# Swapping residues in a nanobody against a T9SS sorting domain protein

The target is the T9SS type A sorting domain-containing protein from Rhodothermaceae bacterium.

Target sequence: MRGARTSIQRDPAEIPNGFTLSQNYPNPFNPQTKIEFEMKDGGFAKLKVYDVLGREVATLVDEHLAAGKYTATFNAANTLASGTYVYQLEVAGHRLSGKMMLVK

Starting nanobody, numbered sequentially: EVQLVESGGGLVQPGGSLRLSCAASGFTVDDYDMSWVRQAPGKGLEWVSYIDVEFGLPNYADSVKGRFTISRDNSKNTLYLQMNSLRAEDTASYYCARFDFSELLFDVWGQGTLVTVSS

None of these binders has been made or tested, so every structure and binding effect is a prediction.

## E54D+F55Y+F106Y

What does E54D+F55Y+F106Y do to the starting nanobody?

The mutant is expected to bind about as well as the start, which remains the running best. The swaps shorten an acid and add hydroxyls to two rings, but neither design can be placed reliably on the target.

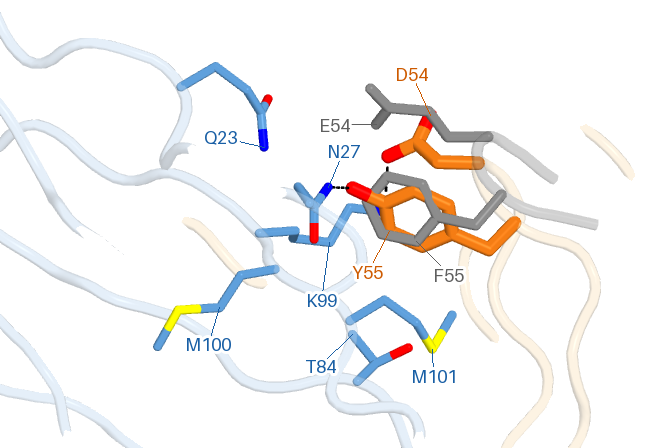
Binder swaps F55Y and E54D near target N27, K99 and M101, with old side chains gray, new ones orange and target residues blue. Dashes in these pictures mark polar contacts in a single prediction; the description keeps to bonds found in a majority of the models.

## D52E+N59R

How does D52E+N59R fare?

A weaker binder is expected. Both CDR2 side chains grow and one gains a positive charge, but without a trustworthy pose, contacts cannot explain the decline.

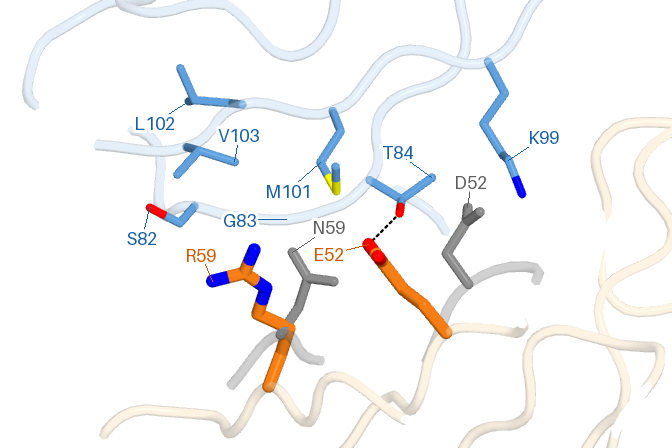
N59R and D52E near target T84, K99 and M101.

## D52P+F55T+F101P+L104S

What comes of D52P+F55T+F101P+L104S?

This mutant is expected to be a weaker binder than the start. Its placement is uncertain, though adding prolines and removing large hydrophobic groups could reshape CDR2 and CDR3.

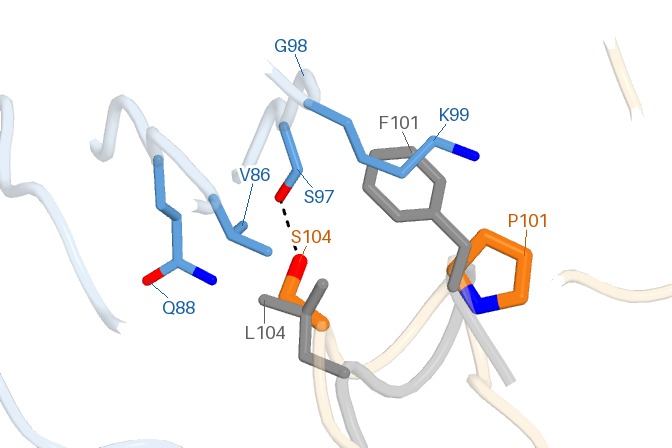
L104S and F101P beside target V86, Q88 and S97.

## E54D+F55Y+F101W

Where does E54D+F55Y+F101W leave the design?

Predicted binding is essentially unchanged, so the start is kept. A shorter acid and larger aromatics still leave the binding position unresolved.

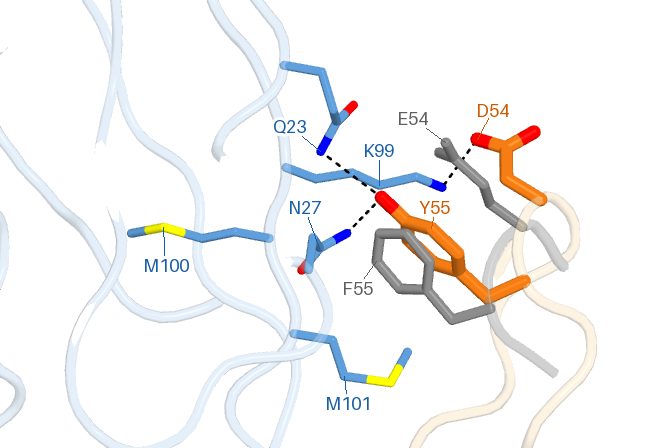
F55Y and E54D with target Q23, N27 and K99.

## D52Y+L104A

What about D52Y+L104A?

The pair is expected to make a weaker binder. CDR2 trades an acid for a ring and CDR3 loses hydrophobic bulk, but no dependable contacts show which matters.

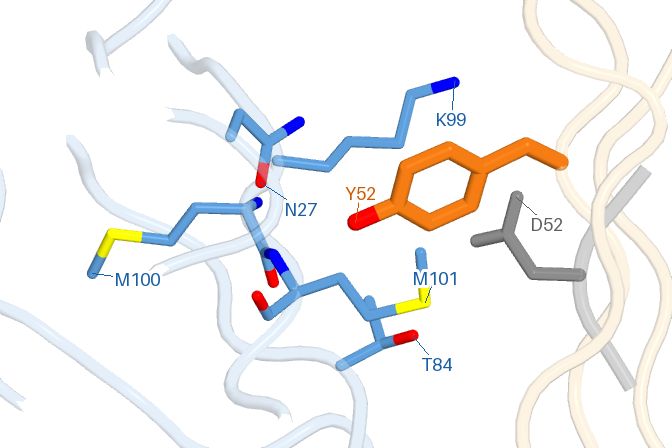
D52Y near target T84, K99 and M101.

## F55L+F99T+L104I

How does F55L+F99T+L104I compare with the start?

It is expected to be the weaker binder. Losing two aromatic rings may cost packing surface, although the model is too uncertain to confirm this.

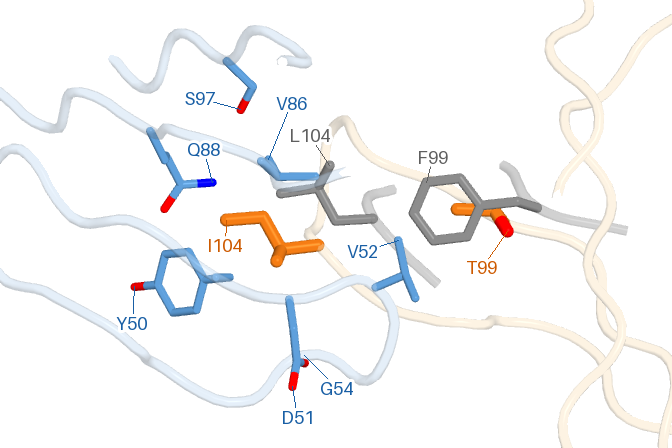
L104I and F99T beside target Y50, V52 and V86.

## V29L+D33E+L104P+F106N

What follows from V29L+D33E+L104P+F106N?

The expectation is a weaker binder, leaving the start as the running best. Two CDR1 side chains lengthen, while proline and asparagine replace hydrophobic CDR3 residues. No reliable interface explains the result.

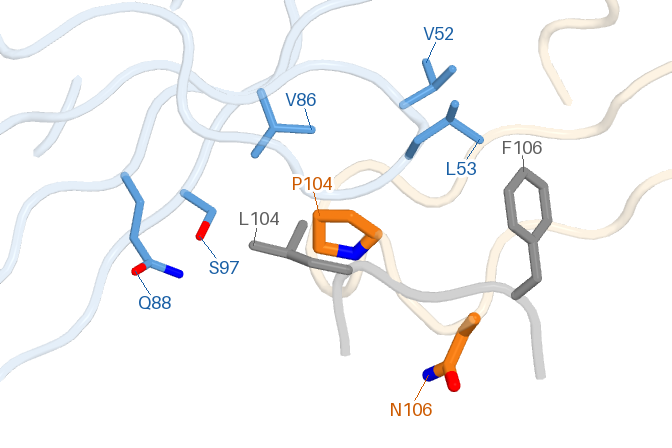
L104P and F106N near target V52, L53 and V86.

## S102R+L104R

What happens with S102R+L104R?

This mutant is expected to be a far stronger binder and becomes the running best. The nanobody now has a well-defined pose. Its R104 lies against target Y50, V86 and Q88 and hydrogen bonds to that glutamine, while its R102 forms backbone hydrogen bonds with target Q88 and R95.

Arginine's long stem and polar tip plausibly suit this partly hydrophobic, partly polar strand surface, although binder R104 sits near the like charge of target R95. Neither swap can be credited alone.

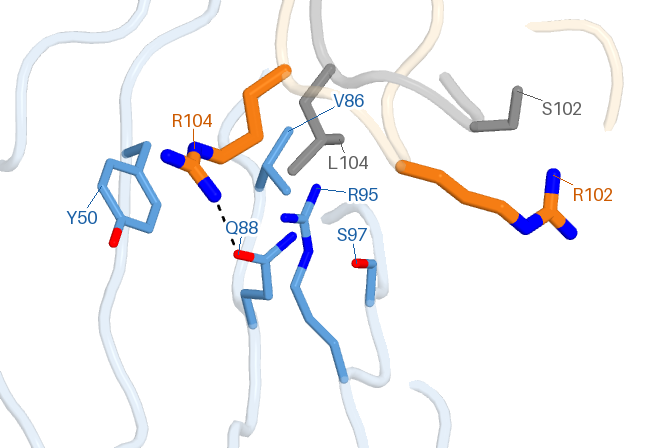
L104R and S102R with target Y50, V86, Q88 and R95.

## D52E+V53W+N59Q+R102E

How does the running best respond to D52E+V53W+N59Q+R102E?

A far weaker binder is expected, and the pose becomes uncertain. Previously, binder D52 forms a salt bridge with target K99, binder V53 grazes that lysine, and binder N59 hydrogen bonds to target T84. Enlarging all three may crowd CDR2, and the charge reversal at binder position 102 may unsettle CDR3.

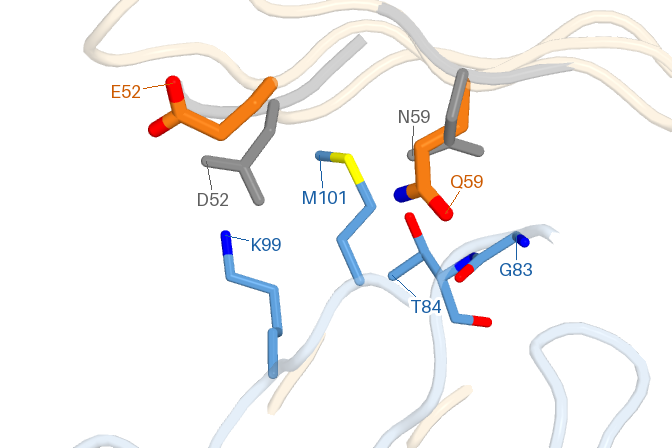
N59Q and D52E laid onto the earlier design's pose, near target T84, K99 and M101.

## E54K+F99I+F101V+R104E

What is the effect of E54K+F99I+F101V+R104E?

The mutant is expected to be a much weaker binder, with no settled placement. In the running best, binder F99 rests against target V52 and V86, and binder F101 covers target S97, G98 and K99. Smaller branched residues may leave gaps there. The swaps also reverse the charge at binder position 104 and put a lysine near target K99, where it could be repelled.

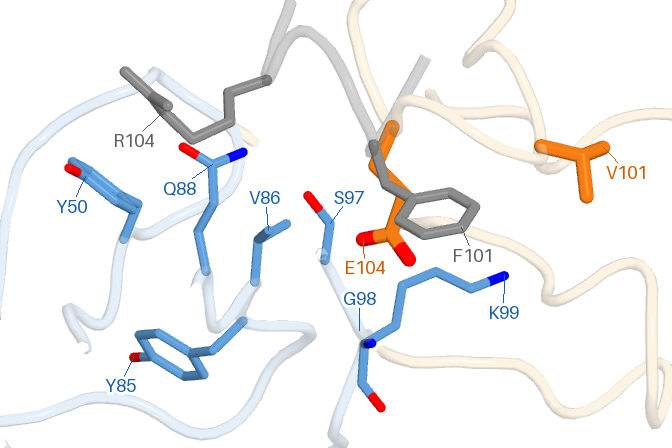
R104E and F101V laid onto the earlier design's pose, near target V86, Q88 and S97.

## F101L+R104S+F106I

What does F101L+R104S+F106I change?

It is expected to give a weaker binder. Binder S104 hydrogen bonds to target Q88 and S97 but gives up arginine's packing against target Y50 and V86. Binder L101 meets target V86 and S97 while losing G98 and K99, and binder I106 only brushes target V52, where phenylalanine sat firmly. Reduced CDR3 packing seems to outweigh new framework contacts with target L53 and R55.

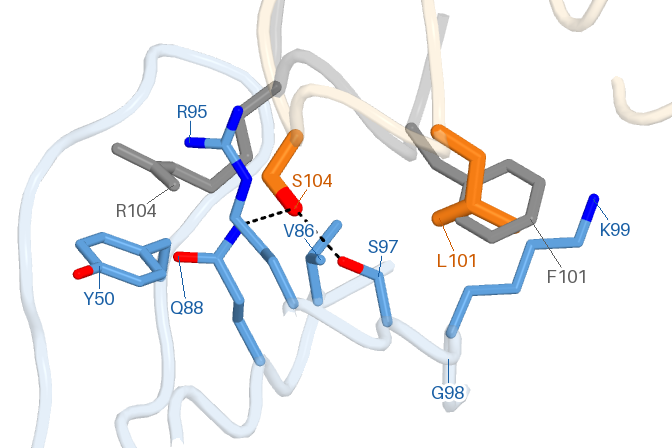
R104S and F101L among target Y50, V86, Q88 and S97.

## E103D+F106V

How does E103D+F106V turn out?

Expect a weaker binder than the running best. The salt bridge from binder E103 to target R95 dwindles to a glancing contact, and binder position 106 loses its hold on target V52. Both replacements appear too short for their partners, even though aspartate preserves the charge.

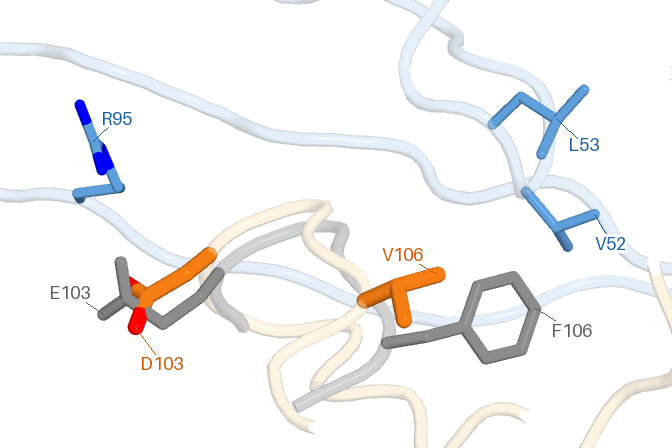
E103D and F106V with target V52, L53 and R95.

## D52S+F101D

What results from D52S+F101D?

This pair is expected to produce a far weaker binder whose position is unclear. It removes the binder D52 acid that pairs with target K99 and the ring lying across target S97 to K99. A small, charged aspartate is probably a poor cover for that stretch of strand.

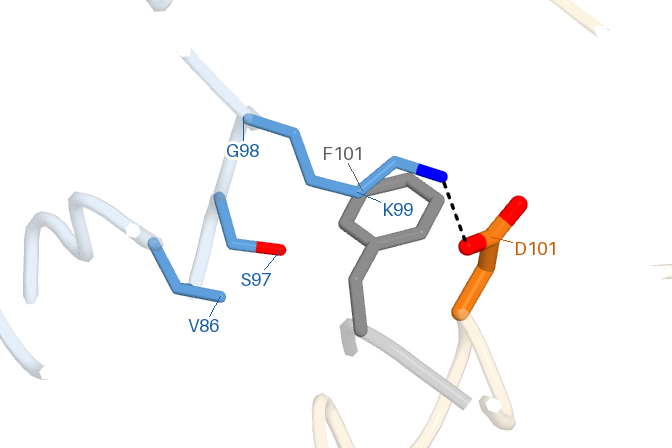
F101D beside target S97, G98 and K99.

## D33Y+Y50I+F101L

And D33Y+Y50I+F101L?

A much weaker binder is expected, without a dependable pose. The swaps remove binder D33, which forms a salt bridge with target K99, and binder Y50, which sits against target V52 and T84. F101L retains a pose in an earlier mutant, suggesting that the other swaps contribute to this larger loss.

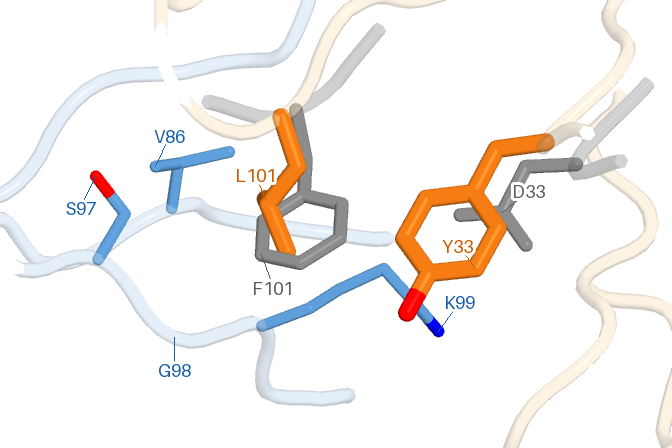
F101L and D33Y near target V86, S97 and K99.

## E54D+F55Y+R104I+F106Y

How does E54D+F55Y+R104I+F106Y perform?

The mutant is expected to be a stronger binder, and all four swaps carry forward. Binder D54 turns a marginal contact with target K99 into a salt bridge. Binder Y55 exchanges contact with target Q23 for packing against P28 and M101 and a hydrogen bond to N27. Binder Y106 hydrogen bonds to the backbone of target V52, where phenylalanine only packed.

Binder I104 keeps the packing against target Y50, V86 and Q88, losing a hydrogen bond but also the like charge beside target R95. The other three swaps make no clear difference in the starting design, so the gain may come from isoleucine, or their contacts may need an established pose.

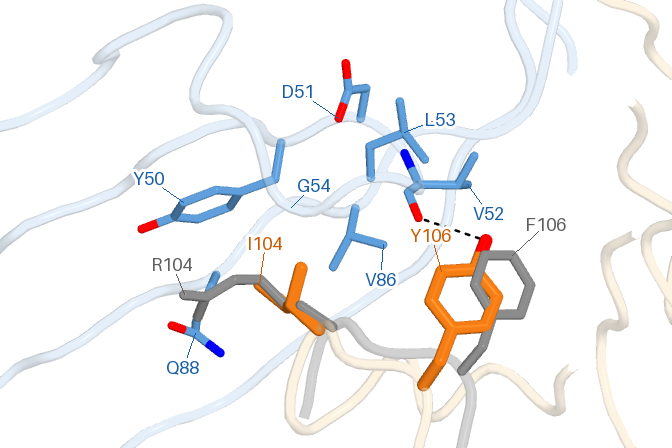
R104I and F106Y with target Y50, V52, V86 and Q88.

## D33E+Y50V+Y55F+F99Y

What does D33E+Y50V+Y55F+F99Y bring?

It is expected to be a far weaker binder and cannot be placed reliably. The swaps lengthen an acid paired with target K99, shrink the cover over target V52 and T84, and strip the hydroxyl from the ring bonded to target N27. They also add a hydroxyl near hydrophobic target V52 and V86. Any of these could disturb a close fit.

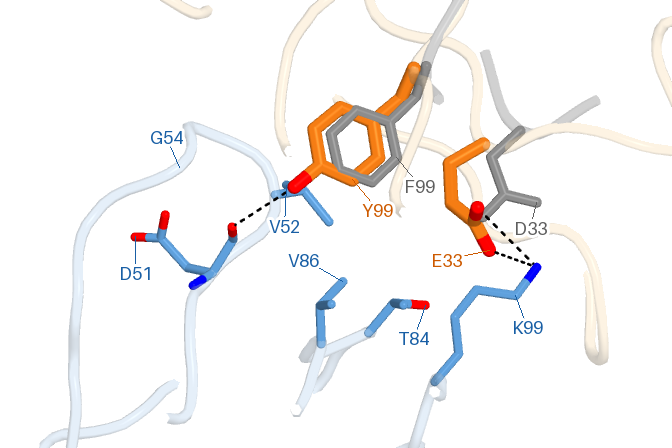
F99Y and D33E near target V52, V86 and K99.

## V29L+V53S+L57M

Where does V29L+V53S+L57M lead?

A stronger binder is expected, and it becomes the running best. Binder M57 reaches target S82, M101 and V103, whereas leucine had no lasting contact, perhaps because methionine is longer and more flexible. Binder S53 hydrogen bonds to target K99, which valine only skimmed. The gain comes despite binder D52 losing its bonds to target T84 and K99. Binder position 29 has no steady contact before or after.

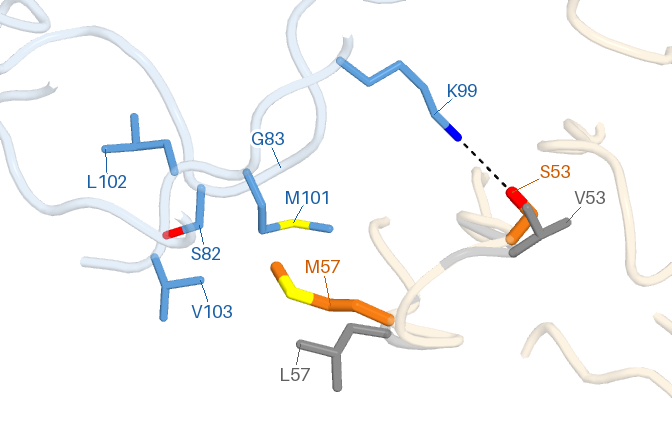
L57M and V53S with target S82, K99, M101 and V103.

## D33P+D54A

What difference does D33P+D54A make?

The mutant is expected to be a far weaker binder. Both swaps erase salt bridges to target K99, and binder S53 loses its hydrogen bond to it too. Binder P33 now leans on target V52, and binder A54 faintly contacts target T84 and M101, apparently poor compensation for the lysine's polar partners.

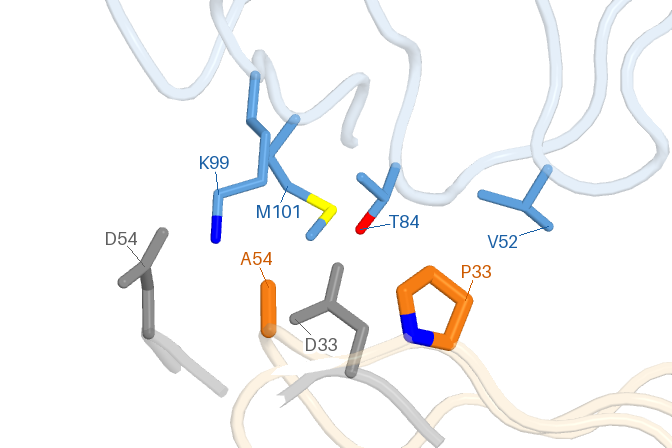
D33P and D54A near target V52, T84, K99 and M101.

## The overall best design

The best design carries V29L+V53S+E54D+F55Y+L57M+S102R+L104I+F106Y. It has a confidently modelled interface and is expected to be a far stronger binder than the start.

Final sequence: EVQLVESGGGLVQPGGSLRLSCAASGFTLDDYDMSWVRQAPGKGLEWVSYIDSDYGMPNYADSVKGRFTISRDNSKNTLYLQMNSLRAEDTASYYCARFDFREILYDVWGQGTLVTVSS

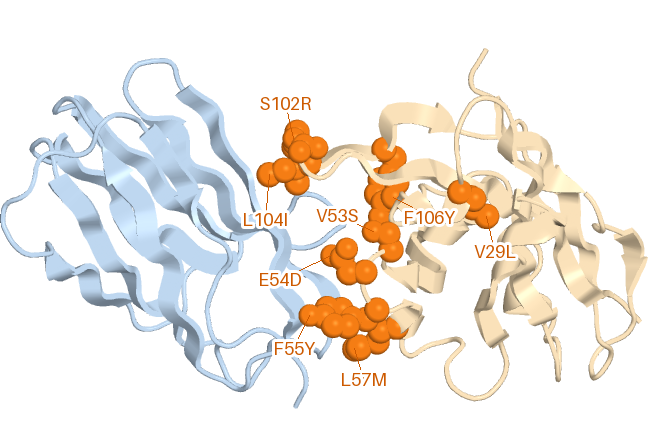
The final complex, with the target pale blue, the binder pale orange and side chains that differ from the start as orange spheres.

What does this target want from a binder?

The predictions favor polar partners around target K99, with aspartates at binder positions 33 and 54 and serine at 53. For target R95, they favor the reach of binder E103.

They also favor broad packing. Binder Y50 and F99 cover target V52 and nearby strand residues, binder F101 spans target S97 to K99, and binder I104 meets target Y50, V86 and Q88. Binder Y55 and M57 flank target M101, while binder R102 and Y106 add hydrogen bonds involving backbone atoms.

Because the swaps come in groups, each preference is an inference. Still, the predictions argue against removing the acids around target K99, shortening the CDR3 side chains that reach the target, or trading the binder's aromatics at 50, 99, 101 and 106 for smaller residues.